User: The target is a bacterial cupin type-2 domain-containing protein: MNTKSMVTAAMAFSATAAFAEPDRAVTVTRFNDQTTTAGSPDYFTGSVKVQSRFQAQSPARVGGGVVSFEPAARTAWHTHPLGQTLIVTEGAGRVQHWDGGIQEIGPGDVVWIPPGVKHWHGASSEVGMSHIAVAEALDGQTVEWMEHVTDEQYTKIDGGLD

The starting design is a 73-residue minibinder: MSEESLAYLRANLDRFAAREGADPDVDLDAVHDALAAYRRDGGPEAVERLPPAERELAEAFIEHYINSPFNVV

Co-folded model of the target and the binder:
Amino acid sequence: MNTKSMVTAAMAFSATAAFAEPDRAVTVTRFNDQTTTAGSPDYFTGSVKVQSRFQAQSPARVGGGVVSFEPAARTAWHTHPLGQTLIVTEGAGRVQHWDGGIQEIGPGDVVWIPPGVKHWHGASSEVGMSHIAVAEALDGQTVEWMEHVTDEQYTKIDGGLD
Amino acid sequence: MSEESLAYLRANLDRFAAREGADPDVDLDAVHDALAAYRRDGGPEAVERLPPAERELAEAFIEHYINSPFNVV
């Protein structure tokens, strides 16, 4: 691990327009011009990709991205201080809040996770899933990552994790 | 920063420190205060003034949590 190099690399000194006027243009970020980031094993089980990330400019605080899960891949348990919306675009997914059972989700479904609700989401065991994720930042904070979802939790069908 | 926002930052710091196996002698109150200043002011000054162990934890938190590409997934 080379933490000192990462500190030096933080000199990614993109003096982006110290004197630029506020950006008033409507912009389009093309699908094929976007980077894809592999999900970190710190926060995901299985293979996950994130792309189409966006973050609104102040004073707006909304951000989001497109998240794609291979079969059985999923997030760790987590919360969002101002909640999260998922919009399923492809495949077959699962979502569960700590006190509830697994709910299956599919294309066109809209999931609302209220502020502070411990939950996870991911793909079904047989079919991958993609969704848009949207959340607002509370003073720059959007998420609290917790423990990984175990295989037993992922496959449990009954109505709770108590 | 609001009281709620500070509490949320502290909860995230506590979980991060436990996951990373931080030395129990690390002063998490000092790290929390420095991270709060970092978010408020946008600059590294408060973090740079921390003692070495606290600074290392704060810098890791900034890199792997605050600046993480997974903040909105």
């Amino acid at each position: 691990m080379n933490t000192k190099s990462m500190v030096t690399a933080a000199m990614a000194f993109s003096a982006t327009a110290a004197f630029a006027e506020p950006d008033r243009a409507v912009t389009v970020t093309r699908f094929n011009d976007q980077t894809t980031t592999a999900g970190s094993p710190d926060y995901f089980t299985g293979s996950v990709k994130v792309q189409s990330r966006f973050q609104a400019q102040s004073p707006a605080r909304v951000g989001g991205g497109v998240v794609s899960f291979e079969p059985a891949a999923r997030t760790a348990w987590h919360t969002h201080p101002l909640g999260q919306t998922l919009i399923v675009t492809e495949g077959a997914g699962r979502v569960q809040h700590w006190d509830g059972g697994i709910q299956e989700i599919g294309p066109g479904d809209v999931v609302w996770i209220p502020p502070g609700v411990k939950h996870w989401h991911g793909a079904s065991s047989e079919v991958g899933m993609s969704h848009i994720a949207v959340a607002e930042a509370l003073d720059g904070q959007t998420v609290e990552w917790m423990e990984h979802v175990t295989d037993e939790q992922y496959t449990k069908i009954d109505g709770g994790l108590d | 920063m609001s009281e709620e926002s500070l509490a949320y930052l502290r909860a995230n710091l506590d979980r991060f420190a436990a996951r990373e196996g931080a030395d129990p002698d690390v002063d998490l109150d000092a790290v929390h205060d420095a991270l709060a200043a970092y978010r408020r002011d946008g600059g590294p000054e408060a973090v740079e003034r921390l003692p070495p162990a606290e600074r290392e934890l704060a810098e890791a938190f900034i890199e792997h949590y605050i600046n993480s590409p997974f903040n909105v997934v």

Where is the site?

Advisor: It spans target strands bearing Val50, Val67, Gln84, Glu144 and Trp145, and loops including Thr37 to Phe44 and Leu138 to Val143. The starting design, our first baseline, has no reliable placement there. All structures and effects on binding here come from computation, not experiment.

User: What do the binder mutations Ala11Arg and Arg39Met do?

Advisor: Predicted affinity is higher, and this mutant becomes the baseline. The binder now settles on the site. Arg11, in helix 1, forms a salt bridge with the target's Glu144, while Met39, in helix 2, rests against target Gly140. Opposite charges attract, and a nonpolar side chain can lie against glycine's exposed backbone, so either mutation could contribute.

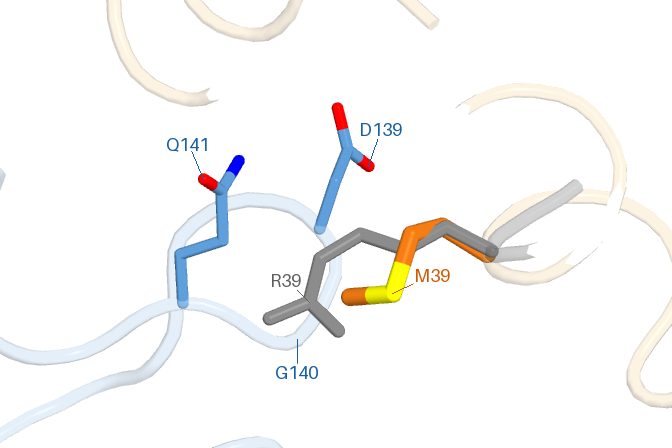
Arg39Met near target Asp139, Gly140 and Gln141, with the old side chain gray, the new one orange and target residues blue. These views use one predicted model apiece and draw its polar contacts as dashes; the discussion ignores those that don't recur across predictions.

User: What about Asn71Ala, Val72Ala and Val73Met in the binder's C-terminal tail?

Advisor: They are expected to hurt, so the baseline stays. Ala71 keeps the backbone hydrogen bond to target Thr142. But Val72 nestles against target Gly63, Gly64 and Thr142, whereas alanine only grazes Gly64. Met73 trades valine's packing against target Phe44, Val50, Val67 and Trp145, and its backbone bond to Gln84, for glancing contacts. The tail probably fits less snugly.

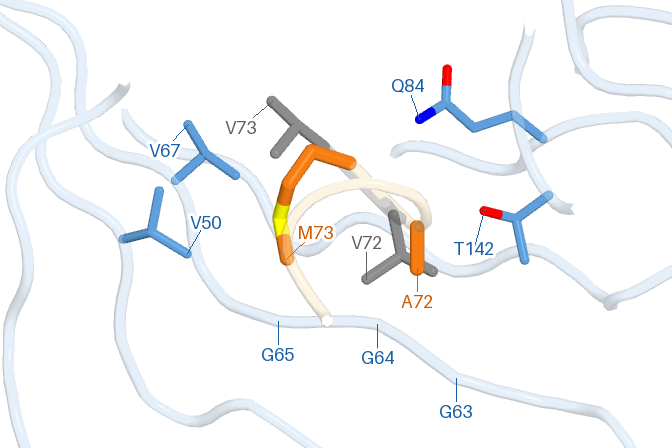
Val73Met and Val72Ala among target Val50, Gly63, Gly64, Val67, Gln84 and Thr142.

User: And Ser5Phe, Asn12Gln and Arg19Gln in helix 1?

Advisor: Predicted affinity is lower, and the binder's placement becomes uncertain. In the baseline, Ser5 hydrogen-bonds to target Asp139, Asn12 bonds to the backbone of target Val143, and Arg19 lies against target Asp42. Phenylalanine lacks serine's hydroxyl and glutamine reaches farther than asparagine, so those bonds may be disrupted.

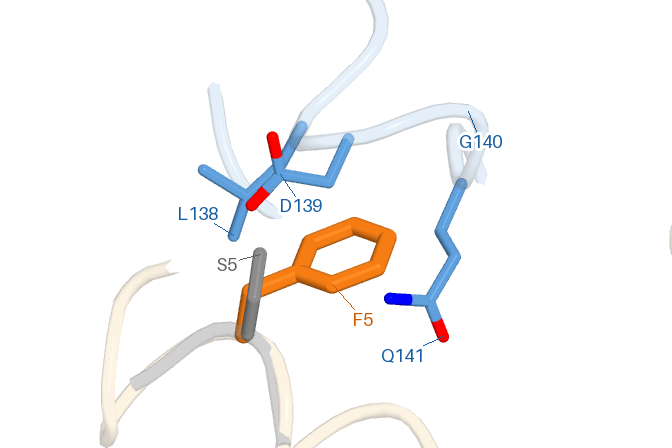
Ser5Phe laid onto the baseline's pose, beside target Leu138, Asp139, Gly140 and Gln141.

User: How does Leu9Gln with His64Met fare?

Advisor: This pair is also expected to hurt, leaving no dependable pose. Leu9, in helix 1, leans on target Gln141 and bonds to it through the backbone, while His64, in helix 4, only brushes target Tyr43. Losing leucine's nonpolar surface might matter, but neither mutation is tested alone.

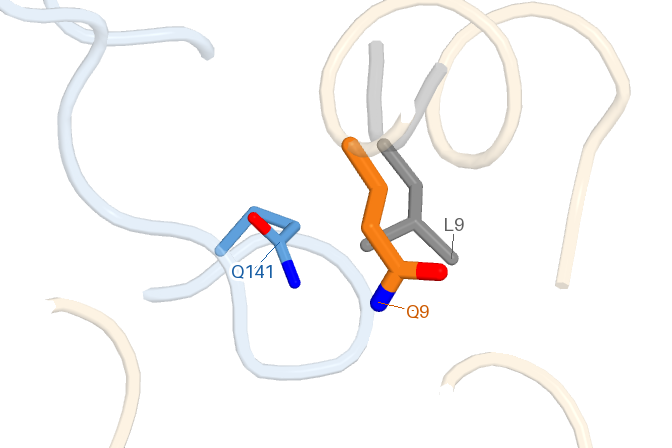
Leu9Gln beside target Gln141.

User: What happens with Pro69Ala and Val73Phe in the tail?

Advisor: The mutant has lower predicted affinity and no settled position. Pro69 sits against target Thr37 and Arg53, and alanine would make the tail more flexible. Phenylalanine may also be too bulky for the space Val73 occupies between target Phe44, Val50 and Val67.

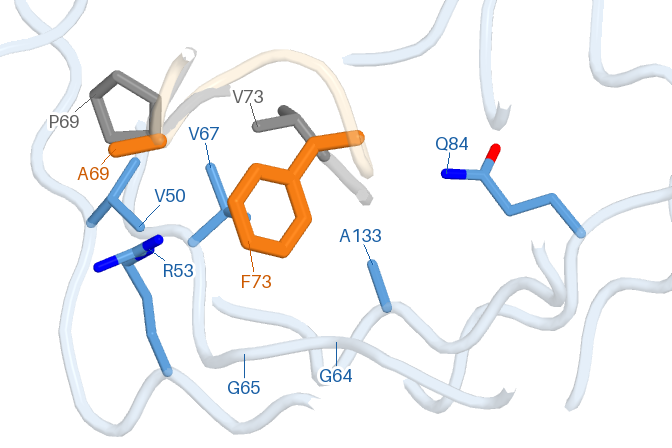
Val73Phe and Pro69Ala with target Val50, Arg53, Val67 and Gln84.

User: What about Glu4Arg together with Arg11Ala?

Advisor: The combination is expected to hurt. In helix 1, Arg4 keeps glutamate's contact with target Leu138 and adds a hydrogen bond to the backbone of target Pro81. Ala11 still touches target Glu144 but cannot form the salt bridge, and binder Tyr8 loses its bond to that residue's backbone. The losses around Glu144 seem to outweigh the gain.

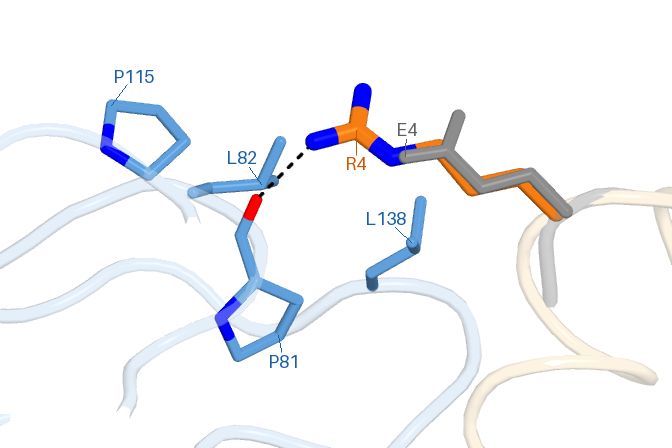
Glu4Arg near target Pro81, Leu82 and Leu138.

User: And Asn12Leu with Tyr65Met?

Advisor: Predicted affinity is much lower, and the pose is no longer trustworthy. Asn12 in helix 1 and Tyr65 in helix 4 both hydrogen-bond to the backbone of target Val143. Neither nonpolar replacement can reproduce those bonds, which plausibly explains the drop.

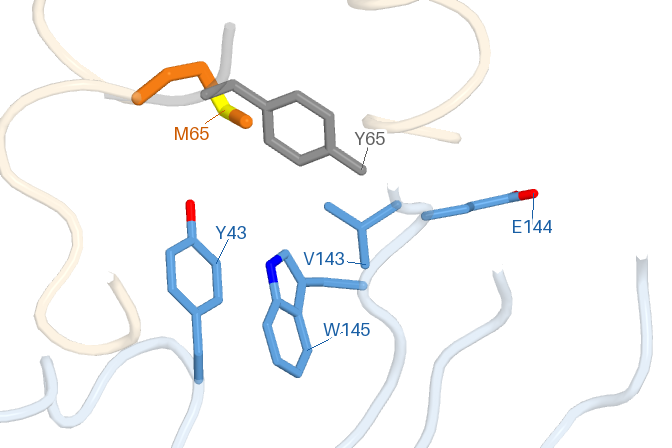
Tyr65Met laid onto the baseline's pose, near target Tyr43, Val143, Glu144 and Trp145.

User: What do Ser5Thr, Asn12Leu and Phe70Asp do?

Advisor: They are expected to hurt badly, with no clear docking position. The tail's Phe70 lies against target Thr37 to Ser40, Tyr43, Phe44 and Val50. Aspartate would put a small, charged group into that partly aromatic pocket. Asn12's amide goes too, and threonine adds bulk at position 5, so the blame cannot be separated.

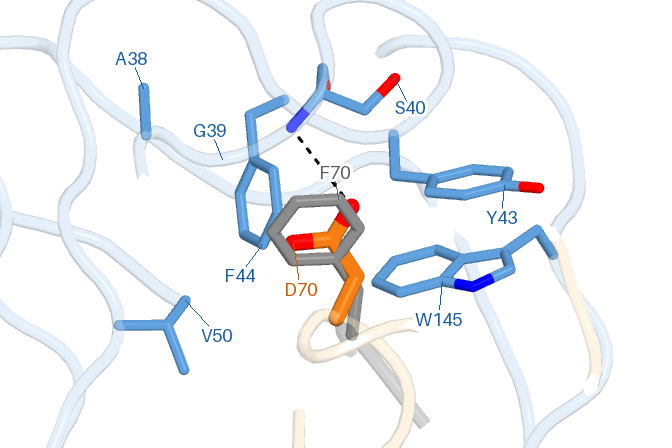
Phe70Asp among target Ala38, Gly39, Ser40, Tyr43, Phe44 and Val50.

User: How about Ser5Tyr and Phe70Ser?

Advisor: Affinity is predicted to be lower, and the placement is again unreliable. Serine would leave much of Phe70's pocket empty, while tyrosine may crowd target Leu138 and Asp139 where the small Ser5 fits.

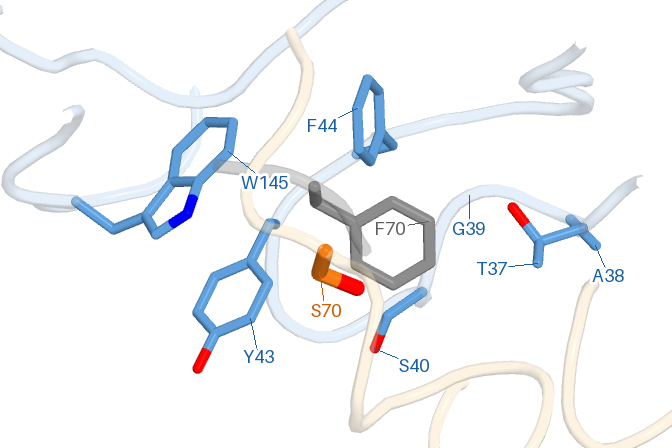
Phe70Ser among target Thr37, Ala38, Gly39, Tyr43 and Phe44.

User: And Ser5Asp with Val72Gln?

Advisor: This mutant's predicted affinity is far lower, with no convincing pose. Asp5 would put a negative charge beside target Asp139, serine's hydrogen-bond partner. Gln72 would bring a longer, polar side chain to where valine fits against target Gly63 and Gly64. Either could be responsible.

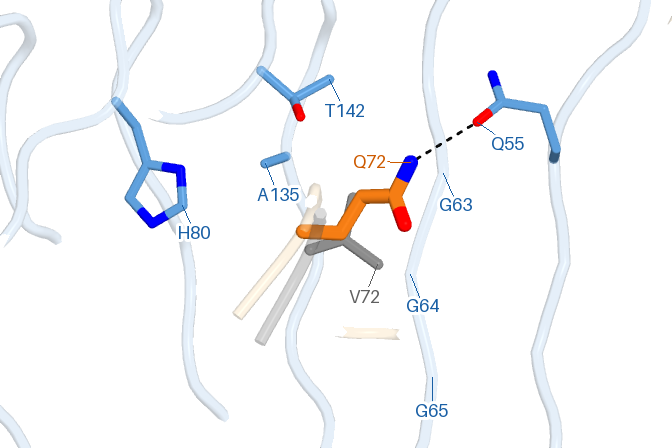
Val72Gln near target Gly63, Gly64, Ala135 and Thr142.

User: What comes of Met1Glu, Asn71Lys and Val73Ala?

Advisor: Predicted affinity is essentially unchanged, and the baseline stays. At the N-terminus, Glu1 only skims target Asp139, which methionine rests against. Lys71 retains the backbone bond to target Thr142. Ala73 loses contact with target Val50 and Trp145 but keeps Phe44 and Val67. Its backbone now bonds to target His121, while binder Val72 takes over the bond to target Gln84. The tail apparently accommodates a smaller last residue.

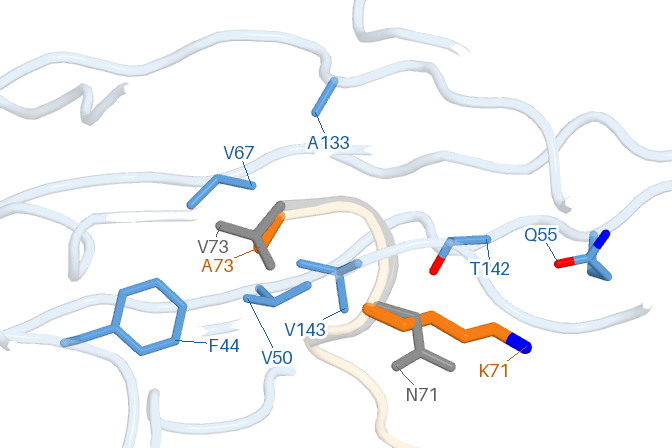
Val73Ala and Asn71Lys with target Phe44, Val50, Val67 and Thr142.

User: What about Tyr8Arg, Arg19Asn and Met39Phe?

Advisor: These are expected to help, and all three enter the baseline. In helix 1, Arg8 keeps tyrosine's contacts with target Pro81 and Glu144 but loses the others, including the bond to Glu144's backbone. Asn19 still touches target Asp42, and Phe39 still covers target Gly140. Binder Asn12 gains a hydrogen bond to target Gln141, but binder Arg15 loses a salt bridge to Glu144 and Tyr65 its bond to target Val143. These mixed changes do not clearly explain the gain, though a flat ring may suit Gly140.

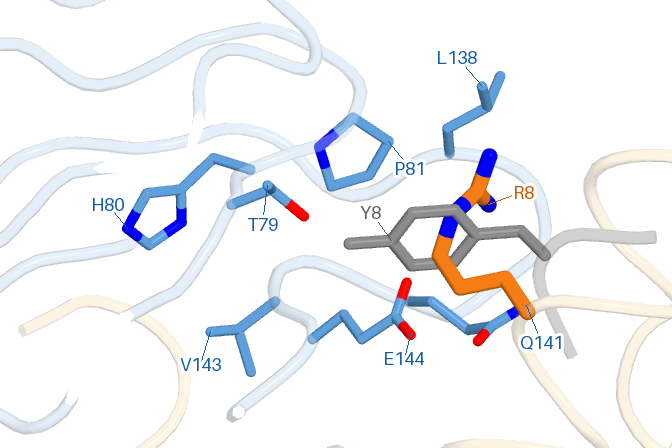
Tyr8Arg near target Pro81, Gln141, Val143 and Glu144.

User: And Leu9Met with Arg15Tyr, both in helix 1?

Advisor: Predicted affinity is much higher, making this the new baseline. Met9 keeps leucine's contacts with target Gln141. Arg15 lies along target Trp145 and Met146 and bonds to Trp145's backbone. Tyr15 instead sits against target Tyr43 and Trp145 and bonds to the backbone of target Asp42. A ring with a hydroxyl suits aromatic neighbours beside exposed backbone, so tyrosine is the likelier contributor, although it is not isolated.

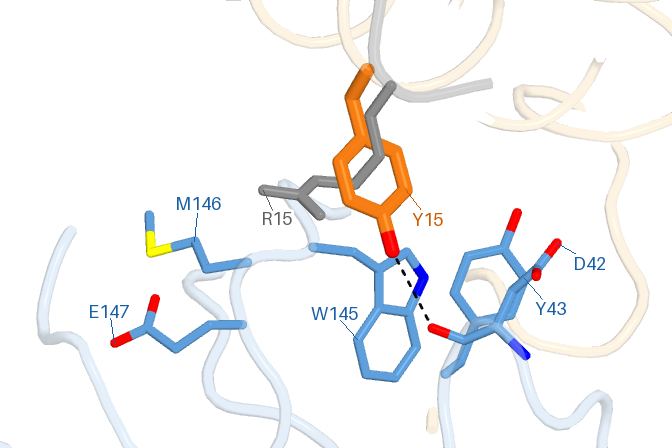
Arg15Tyr near target Asp42, Tyr43, Trp145 and Met146.

User: How do Arg8Gln, Phe39Leu and Phe70Met fare?

Advisor: They are expected to hurt greatly, and the pose becomes doubtful. Gln8 removes a positive charge near target Glu144, Leu39 removes the ring over target Gly140, and Met70 removes the ring beside target Tyr43 and Phe44. Nonpolar character alone may not be enough at position 70, but the other mutations cloud that inference.

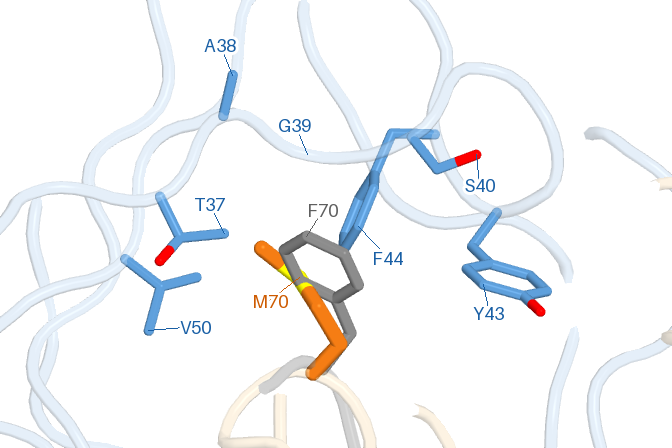
Phe70Met among target Thr37, Ala38, Tyr43, Phe44 and Val50.

User: What about Phe39Arg, Tyr65Pro and Phe70Asp?

Advisor: Far lower affinity is predicted, without a credible placement. Tyr65 now lies against target Trp145 and bonds to its backbone. Proline would lose that bond and could distort helix 4. Charged residues also replace the rings at target Gly140 and in the Tyr43 and Phe44 pocket, so several contacts probably suffer together.

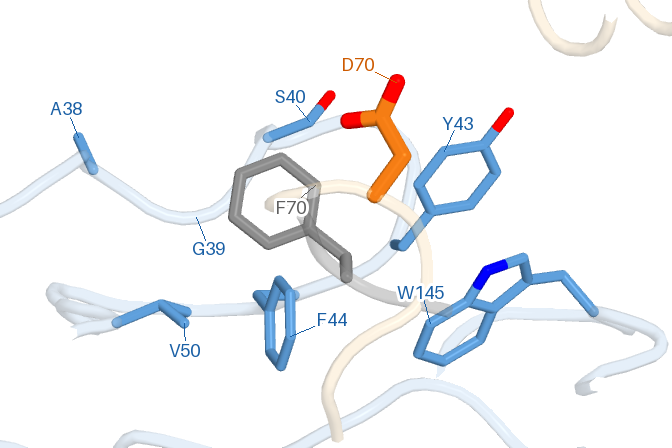
Phe70Asp with target Ala38, Gly39, Ser40, Tyr43, Phe44 and Trp145.

User: And Ala7Arg with Asn19Arg in helix 1?

Advisor: Predicted affinity stays about level, so neither is kept. Position 7 makes no lasting target contact either way. Arg19 turns asparagine's faint contact with target Asp42 into a salt bridge and a hydrogen bond to its backbone, while binder Arg8 loses contact with target Glu144. These may cancel, or the new bridge may be too exposed to water to add much.

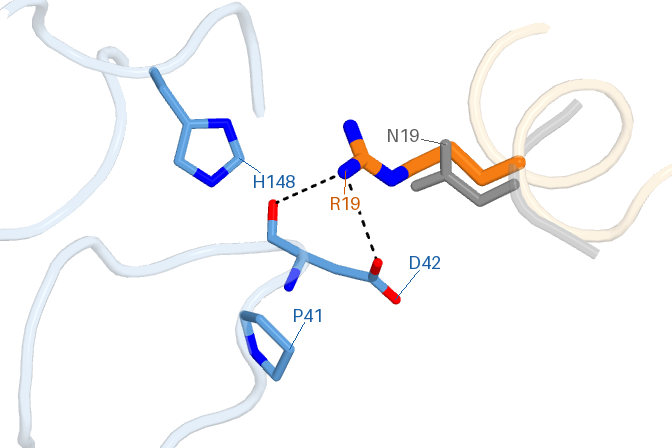
Asn19Arg near target Pro41, Asp42 and His148.

User: Which design is best overall?

Advisor: It is the baseline carrying Tyr8Arg, Leu9Met, Ala11Arg, Arg15Tyr, Arg19Asn and Arg39Phe. It has a confidently modelled interface and far higher predicted affinity than the start.

Its sequence is: MSEESLARMRRNLDYFAANEGADPDVDLDAVHDALAAYFRDGGPEAVERLPPAERELAEAFIEHYINSPFNVV

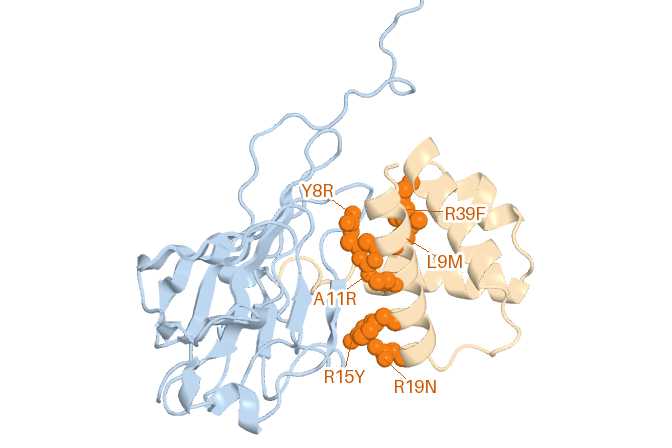
The whole final complex, with the target pale blue, the binder pale orange and side chains that differ from the start as orange spheres.

User: What does this target want from a binder?

Advisor: The predictions favor a helix along target Asp139 to Trp145 and a tail tucked against the strands, though the mutations come in groups, so single preferences are inferred.

In helix 1, they favor small, polar Ser5 at target Asp139, nonpolar Met9 against Gln141, and Asn12 bonding to Gln141 and Val143. Arg8 and Arg11 sit by target Glu144, and Tyr15 meets target Tyr43 and Trp145. From the other helices, Phe39 covers target Gly140 and Tyr65 bonds to target Trp145.

In the tail, they favor aromatic Phe70 beside target Tyr43 and Phe44, compact Val72 against target Gly63 and Gly64, and valine or alanine at 73. Binder positions 1, 7, 19 and 71 appear more forgiving.

They argue against bulk or negative charge at 5, larger residues at 73, removing the hydrogen-bonding groups at 12 and 65, and replacing Phe70 or Val72.